# Changing the loops of an antibody against YebV

The starting design is an antibody Fv modelled against YebV, an uncharacterized protein from Escherichia coli.

Target sequence: MKTSVRIGAFEIDDGELHGESPGDRTLTIPCKSDPDLCMQLDAWDAETSIPALLNGEHSVLYRTRYDQQSDAWIMRLA

Starting design: VH: QVQLVQSGAEVKKPGASVKVSCKAFGYTSTKYDDHWVRQAPGQGLEWVGWINPDNGDTNYAQKFQGRVTMTRDTSISTAYMELSRLRSDDTAVYYCARANRRSLGDYIWGQGTMVTVSS VL: DIQMTQSPSSVSASVGDRVTIACRASESVFRMLNWYQQRPGKAPQLLIYAASRLQSGVPSRFSGSGSGTDFTLTINSLQPEDFATYYCQQLATETFTFGGGTKLEIK

Here is the predicted structure of the unmutated complex.
Amino acid sequence: MKTSVRIGAFEIDDGELHGESPGDRTLTIPCKSDPDLCMQLDAWDAETSIPALLNGEHSVLYRTRYDQQSDAWIMRLA
Amino acid sequence: QVQLVQSGAEVKKPGASVKVSCKAFGYTSTKYDDHWVRQAPGQGLEWVGWINPDNGDTNYAQKFQGRVTMTRDTSISTAYMELSRLRSDDTAVYYCARANRRSLGDYIWGQGTMVTVSS
Amino acid sequence: DIQMTQSPSSVSASVGDRVTIACRASESVFRMLNWYQQRPGKAPQLLIYAASRLQSGVPSRFSGSGSGTDFTLTINSLQPEDFATYYCQQLATETFTFGGGTKLEIK
């Protein structure tokens, strides 16, 4: 499901939200169209909470892993 | 090439409202937020809030919640900031700034608008 | 809102000196931090973005470093035109707070 994602000053429109249950949801942030945000994500750690807006709704993200096949960061929703 | 031009200086009495405009020239993109930043005489910069001109979404600094309203008119490429219930400590230069949502390096400032609140 | 603390609040230096200005965030802002130069009577201008990237037209004597909570702006070989106030700003959260500023005075 495509999702508008705002993290700080960045906004992208090609995030992909996966999963149905609380604690099981992940967000994929593609890097091809958003290289500056992805470079910022590379500098983060998995323990730091990241406030975000997903389709205008407040959420908190955690960085989990970079997926080399899709060239994307995988984020976990809190 | 890209330029932000703000409305002229204003003198207001305490309790009044002020509405400052910011017109953009030379823009062809919709991937920007319009920010408002103020600076009291001799003081530092203070972020007031932003508006996304595409959808009208706003976010305000906690200090200004309930007193500030940001709007836009996309047909004339103009953003507005209205501050109500003015106090003497609202005396400041109010800047608009346009920030690219995809790059931190694309950040343009207006010339500023002096707002003076005195009795 | 994230607190941004700059130090020192002012500094006096001579032409040719190296000056270092610090900016600390109350929580991690990653590398989403900009530095601005403001000359007296003028609007601020972007100097450094994303912690360490120089804006087009900015002399190479300016540099920025840091990530997370601790950031620095360094001016190598200070010039007379560098007399100004410098601000950091975080752009990582829902509000985009500025540091208190550092006024650079030329001796």
């Amino acid at each position: 499901m495509k999702t508008s994602v705002r993290i700080g000053a960045f906004e992208i429109d090609d995030g992909e939200l996966h999963g149905e249950s609380p604690g099981d949801r992940t967000l994929t942030i593609p890097c091809k169209s958003d290289p500056d945000l992805c470079m910022q994500l590379d500098a983060w750690d998995a323990e730091t909470s990241i406030p975000a807006l997903l389709n205008g709704e407040h959420s908190v993200l955690y960085r989990t892993r970079y997926d080399q096949q899709s060239d994307a960061w995988i984020m976990r929703l809190a | 090439q890209v330029q932000l031009v703000q409305s002229g200086a204003e003198v207001k009495k305490p309790g009044a409202s002020v509405k400052v405009s910011c017109k953009a020239f030379g823009y062809t993109s919709t991937k920007y937020d319009d920010h408002w930043v103020r600076q009291a005489p001799g003081q530092g910069l203070e972020w007031v809030g932003w508006i996304n001109p595409d959808n009208g979404d706003t976010n305000y600094a906690q200090k200004f919640q309930g007193r500030v309203t940001m709007t836009r008119d996309t047909s004339i490429s103009t953003a507005y900031m209205e501050l109500s219930r003015l106090r003497s400590d609202d005396t400041a230069v109010y800047y608009c700034a346009r920030a690219n949502r995809r790059s931190l390096g694309d950040y343009i400032w207006g010339q500023g608008t002096m707002v003076t609140v005195s009795s | 809102d994230i607190q941004m603390t700059q130090s020192p609040s002012s500094v006096s230096a001579s032409v040719g000196d190296r000056v270092t200005i610090a900016c600390r965030a109350s929580e991690s802002v990653f590398r989403m931090l900009n530095w601005y130069q403001q000359r007296p009577g003028k609007a601020p201008q972007l100097l450094i973005y994303a912690a360490s990237r120089l804006q087009s037209g900015v002399p190479s004597r300016f540099s920025g470093s840091g990530s997370g909570t601790d950031f620095t702006l360094t001016i190598n070989s200070l010039q007379p035109e560098d007399f100004a106030t410098y601000y950091c700003q975080q752009l990582a959260t829902e509000t985009f707070t500025f540091g208190g500023g550092t006024k650079l005075e030329i001796k």

Residues are numbered sequentially along each chain rather than by an antibody scheme, and the binder's are labelled heavy or light.

The heavy chain works largely through charge. Heavy D33 forms a salt bridge with target R6, heavy R101 with target E11, and heavy R102 with target D13 and D34. The light chain supplies much of the packing. Light L91 and F96 cover the small target loop at G8 and A9, while light F30, R31 and M32 lie against the target's Q40 helix and nearby W44.

All structures here are predicted, and each effect on binding is computed from a model's assessment of the interface, not measured.

## Light A92L

Predicted affinity is much higher with light A92L. The alanine only grazes target G8, whereas the leucine makes a backbone-to-backbone hydrogen bond with it. Alanine has the same backbone groups, so the larger side chain probably helps by settling the loop into position.

The gain comes despite two losses: the hydrogen bond from heavy R102 to the target E11 backbone, and a salt bridge between light R53 and target D36. This variant becomes the working design.

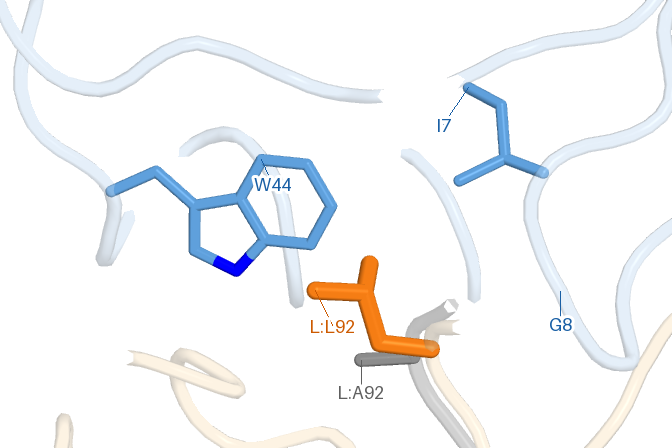
Light A92L near target I7, G8 and W44, with the old side chain gray, the new one orange and target residues blue. The close-ups each come from a single predicted structure, whose polar contacts are dashed; the text goes by what most predictions agree on, which may be fewer bonds.

## Light M32K

Light M32K is computed to be strongly unfavorable. Methionine rests against target F10, Q40 and W44, and with lysine the antibody has no reliable modelled placement. A charged tip is probably costly in this partly aromatic patch, and methionine stays.

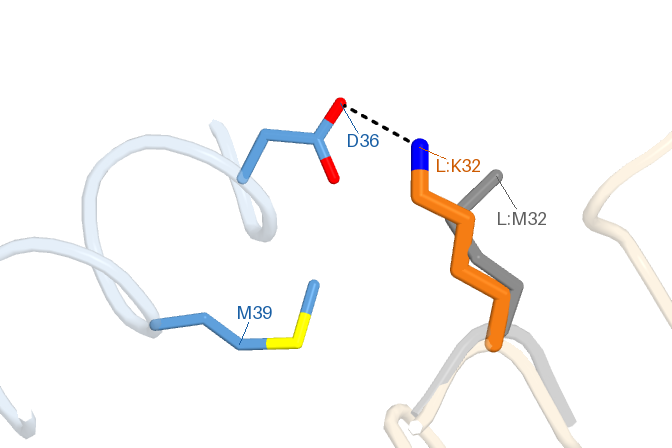
Light M32K with target D36 and M39, the old binder overlaid on the new pose.

## Light L91F

The change to phenylalanine at light 91 is predicted to be very harmful. Leucine packs against target A9 and shares a backbone hydrogen bond with it. The variant's pose is uncertain, perhaps because a rigid ring cannot fit where the two backbones come so close. Leucine is retained.

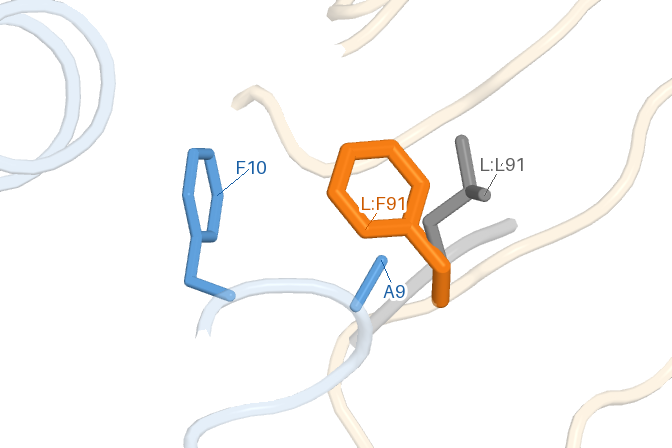
Light L91F beside target A9 and F10.

## Heavy R102K

Heavy R102K leaves predicted affinity about the same. Arginine pairs with target D13 and D34 and hydrogen-bonds to the target S33 backbone. Lysine keeps the D34 salt bridge and bonds to the target E11 backbone instead.

Elsewhere, light T93 and E94 gain packing against target P51, L53 and H58, while light R31 and M32 lose contacts with target Q40. These shifts appear to cancel, and the working design keeps arginine.

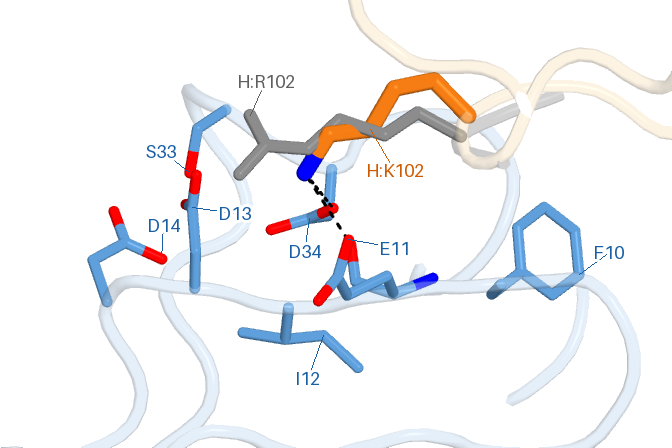
Heavy R102K among target E11, D13, S33 and D34.

## Light T93S

Light T93S is predicted to be harmless but no help. Threonine brushes target G8 and P51, and serine brushes only G8, so the missing methyl group probably contributes little. Heavy R102 trades its bond to target S33 for a salt bridge with target D14, and heavy K31 loses one with target D13. The change is not kept.

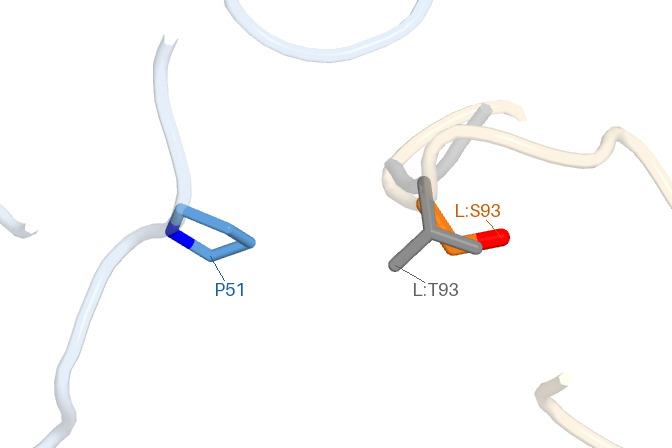
Light T93S next to target P51.

## Light F96L

The computed effect of light F96L is roughly neutral. Phenylalanine covers target G8 and A9, while leucine reaches only G8. Heavy R102 gains a salt bridge with target D14, and light F30 loses its packing against target I50. A smaller nonpolar residue seems adequate, though phenylalanine remains in the working design.

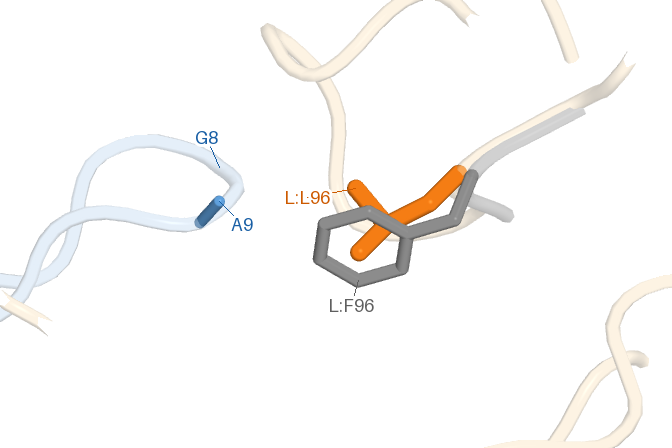
Light F96L with target G8 and A9.

## Heavy N100M

Predicted affinity is far lower with heavy N100M, and the change is dropped. Asparagine makes only glancing contact with target A9, yet the variant yields no dependable complex. The contacts do not explain this, although the asparagine may help shape the third heavy-chain loop.

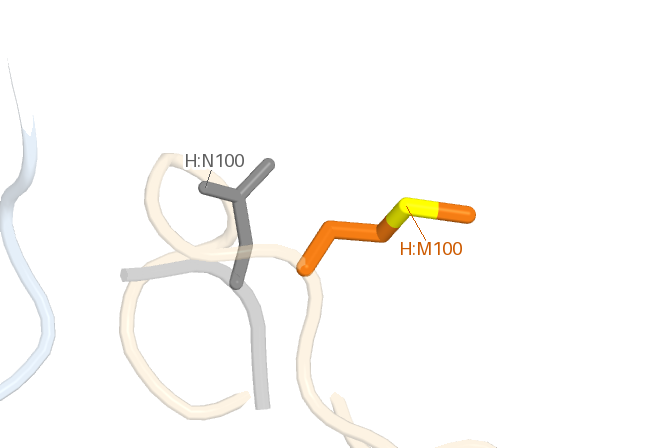
Heavy N100M, with no target residue close enough to be drawn.

## Heavy D33W, light M32D and light F96Q

Together, heavy D33W, light M32D and light F96Q are computed to be highly unfavorable. They remove the acid that pairs with target R6, put a charge where methionine meets target F10 and W44, and replace the ring over target G8 and A9 with an amide. The model cannot place the variant with confidence. Any of the three could be responsible, and none is kept.

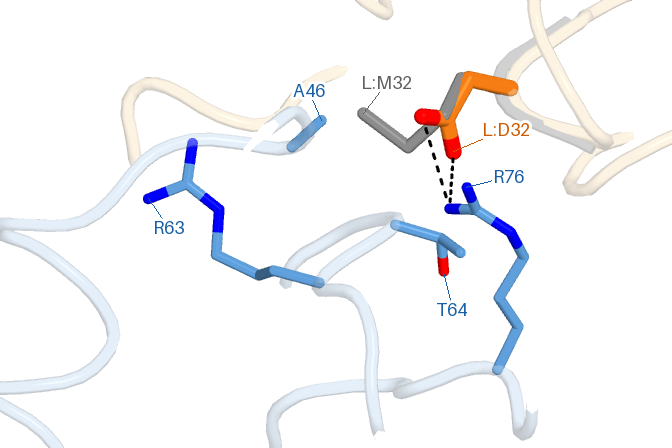
Light M32D with target A46, R63, T64 and R76, the old binder overlaid on the new pose.

## Heavy W50Y, heavy R102Y and light E94Y

Combining heavy W50Y, heavy R102Y and light E94Y lowers predicted affinity sharply. In the working design, heavy W50 leans on target R6, heavy R102 pairs with target D13 and D34, and light E94 skims target L53. No trustworthy pose emerges with the tyrosines. Losing the positive charge is a plausible cause, but this variant cannot isolate it, and all three changes are discarded.

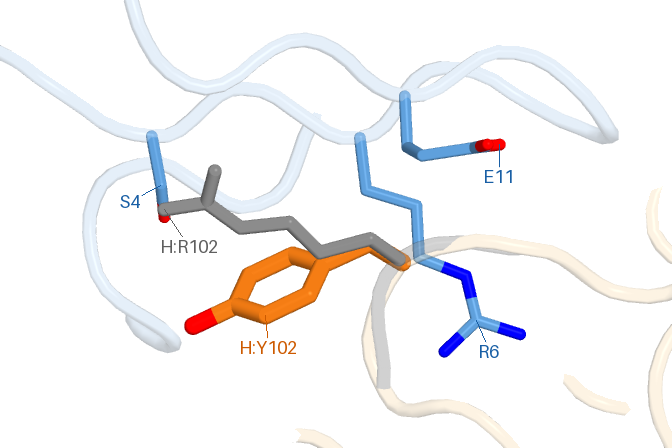
Heavy R102Y with target S4, R6 and E11, the old binder overlaid on the new pose.

## Heavy S103Y

Heavy S103Y makes little difference to predicted affinity. Serine's hydrogen bond to target D36 gives way to faint contact with target F10 and D36, and heavy R102 moves its hydrogen bond from the backbone of target S33 to that of E11. The serine's bond looks dispensable, but tyrosine offers no advantage and is not adopted.

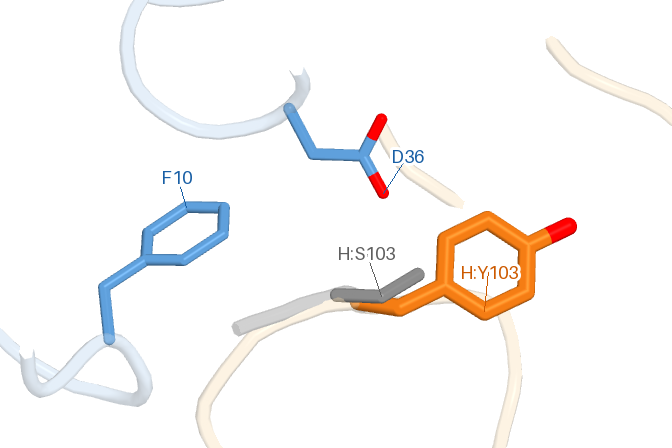
Heavy S103Y near target F10 and D36.

## Light F30N

Light F30N is predicted to be helpful. Phenylalanine packs against target W44, T48 and I50. Asparagine keeps the W44 contact and adds hydrogen bonds to both the side chain and backbone of target Q40. An amide can donate and accept hydrogen bonds, which seems to be worth more here than broader nonpolar contact. This variant becomes the working design.

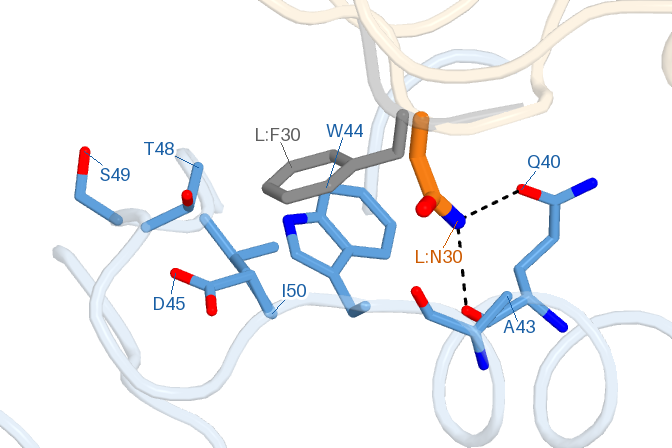
Light F30N among target Q40, W44, T48 and I50.

## Heavy R101F

Heavy R101F is computed to be very unfavorable. Arginine holds target E11 through a salt bridge, packing and a backbone hydrogen bond, although it also sits near the like-charged target R6. With phenylalanine, the binding mode is unresolved. The pairing with E11 probably outweighs any repulsion from R6, and arginine stays.

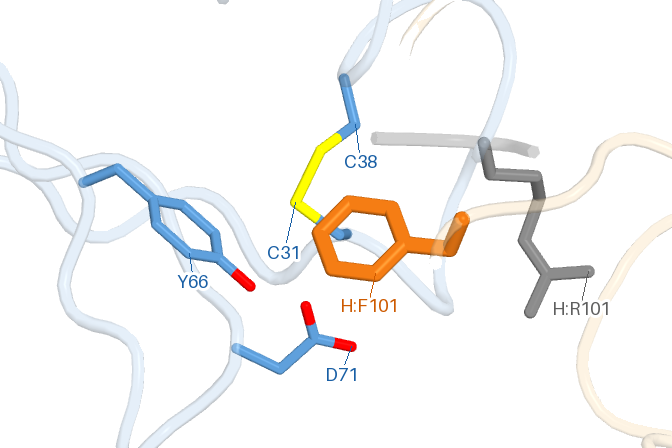
Heavy R101F with target C31, C38, Y66 and D71, the old binder overlaid on the new pose.

## Light M32I

With light M32I, predicted affinity is much lower. Methionine fits against target F10, Q40 and W44 and hydrogen-bonds to Q40 through its backbone, while the isoleucine variant has no convincing placement. Being nonpolar is apparently not enough, as the shorter, branched side chain may lack the reach or flexibility. The change is set aside.

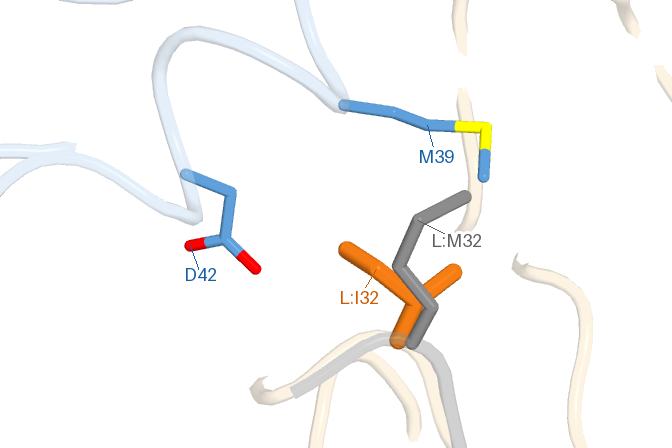
Light M32I with target M39 and D42, the old binder overlaid on the new pose.

## Heavy S103R

Heavy S103R is predicted to be harmful. The hydrogen bond to target D36 becomes a salt bridge, but heavy D33 now lies near the like-charged target E11, and light R53 loses its packing against target M39. Since tyrosine is tolerated here, size alone is an unlikely cause, and those wider shifts may cost more than the bridge provides. Serine stays.

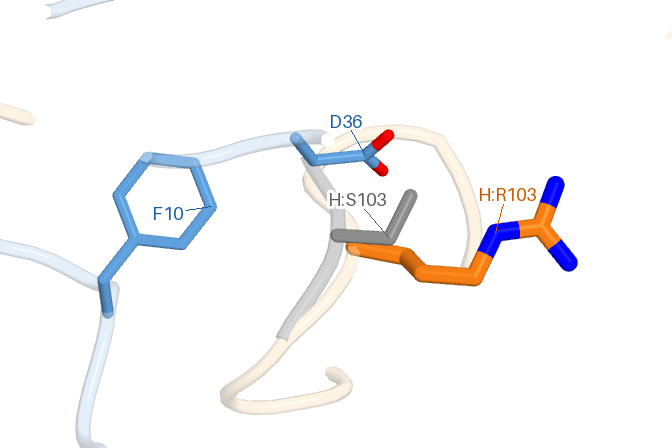
Heavy S103R beside target F10 and D36.

## Heavy N52H, heavy R102Y and light N30Y

The variant with heavy N52H, heavy R102Y and light N30Y is computed to be strongly unfavorable and is not kept. Heavy N52 only grazes target R6 and E11, but the other changes remove side chains that bond to target D13, D34 and Q40. The new pose is too uncertain to interpret. Heavy R102Y has now appeared in two unfavorable combinations, which makes it a suspect without proving it responsible.

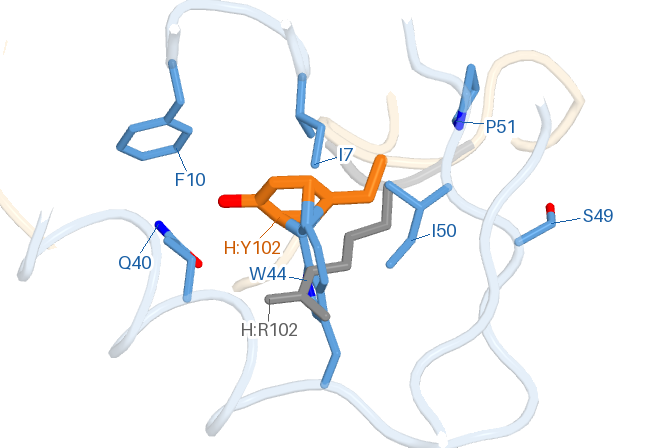
Heavy R102Y with target F10, Q40, W44 and P51, the old binder overlaid on the new pose.

## Heavy R102K, heavy Y107V and light T93Y

Predicted affinity is slightly higher with heavy R102K, heavy Y107V and light T93Y together. Lysine again keeps the salt bridge to target D34 and bonds to the target E11 backbone, giving up target D13 and S33. Heavy 107 has no persistent target contact before or after.

Light Y93 packs against target P51, where threonine had no steady contact, and light E94 gains a hydrogen bond to target H58. Rings often stack well on proline, but the small gain cannot be assigned to one change. All three enter the working design.

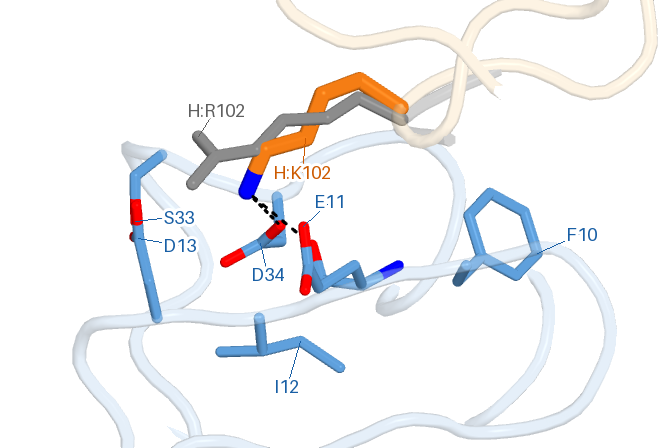
Heavy R102K with target E11, D13, S33 and D34.

## The resulting design

The best design carries light F30N, A92L and T93Y with heavy R102K and Y107V. Its interface is confidently modelled, and its predicted affinity is much higher than the starting design's.

Final design: VH: QVQLVQSGAEVKKPGASVKVSCKAFGYTSTKYDDHWVRQAPGQGLEWVGWINPDNGDTNYAQKFQGRVTMTRDTSISTAYMELSRLRSDDTAVYYCARANRKSLGDVIWGQGTMVTVSS VL: DIQMTQSPSSVSASVGDRVTIACRASESVNRMLNWYQQRPGKAPQLLIYAASRLQSGVPSRFSGSGSGTDFTLTINSLQPEDFATYYCQQLLYETFTFGGGTKLEIK

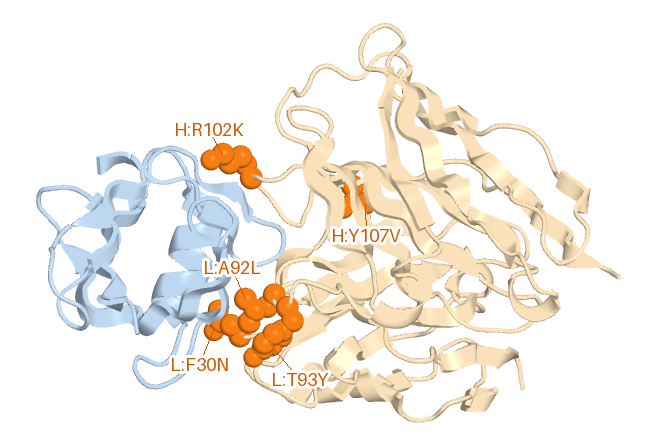
The final complex, with the target pale blue, the binder pale orange and side chains that differ from the start as orange spheres.

## What YebV wants from a binder

On the heavy chain, the predictions favor complementary charges: an acid at 33 for target R6, arginine at 101 for target E11, and arginine or lysine at 102 for target D34. Heavy W50 and L104 add packing against target R6 and F10.

On the light chain, they favor leucines at 91 and 92, whose backbones pair with target A9 and G8. In the final model, light L92 also nestles against target W44 and P51. Around target Q40 and W44, the preference is for a small amide at light 30 and a flexible methionine at light 32. Light 93 and 96 allow more variety.

The predictions argue against lysine or isoleucine at light 32, phenylalanine at light 91 or heavy 101, and methionine at heavy 100. They also disfavor arginine at heavy 103, even though it makes a salt bridge.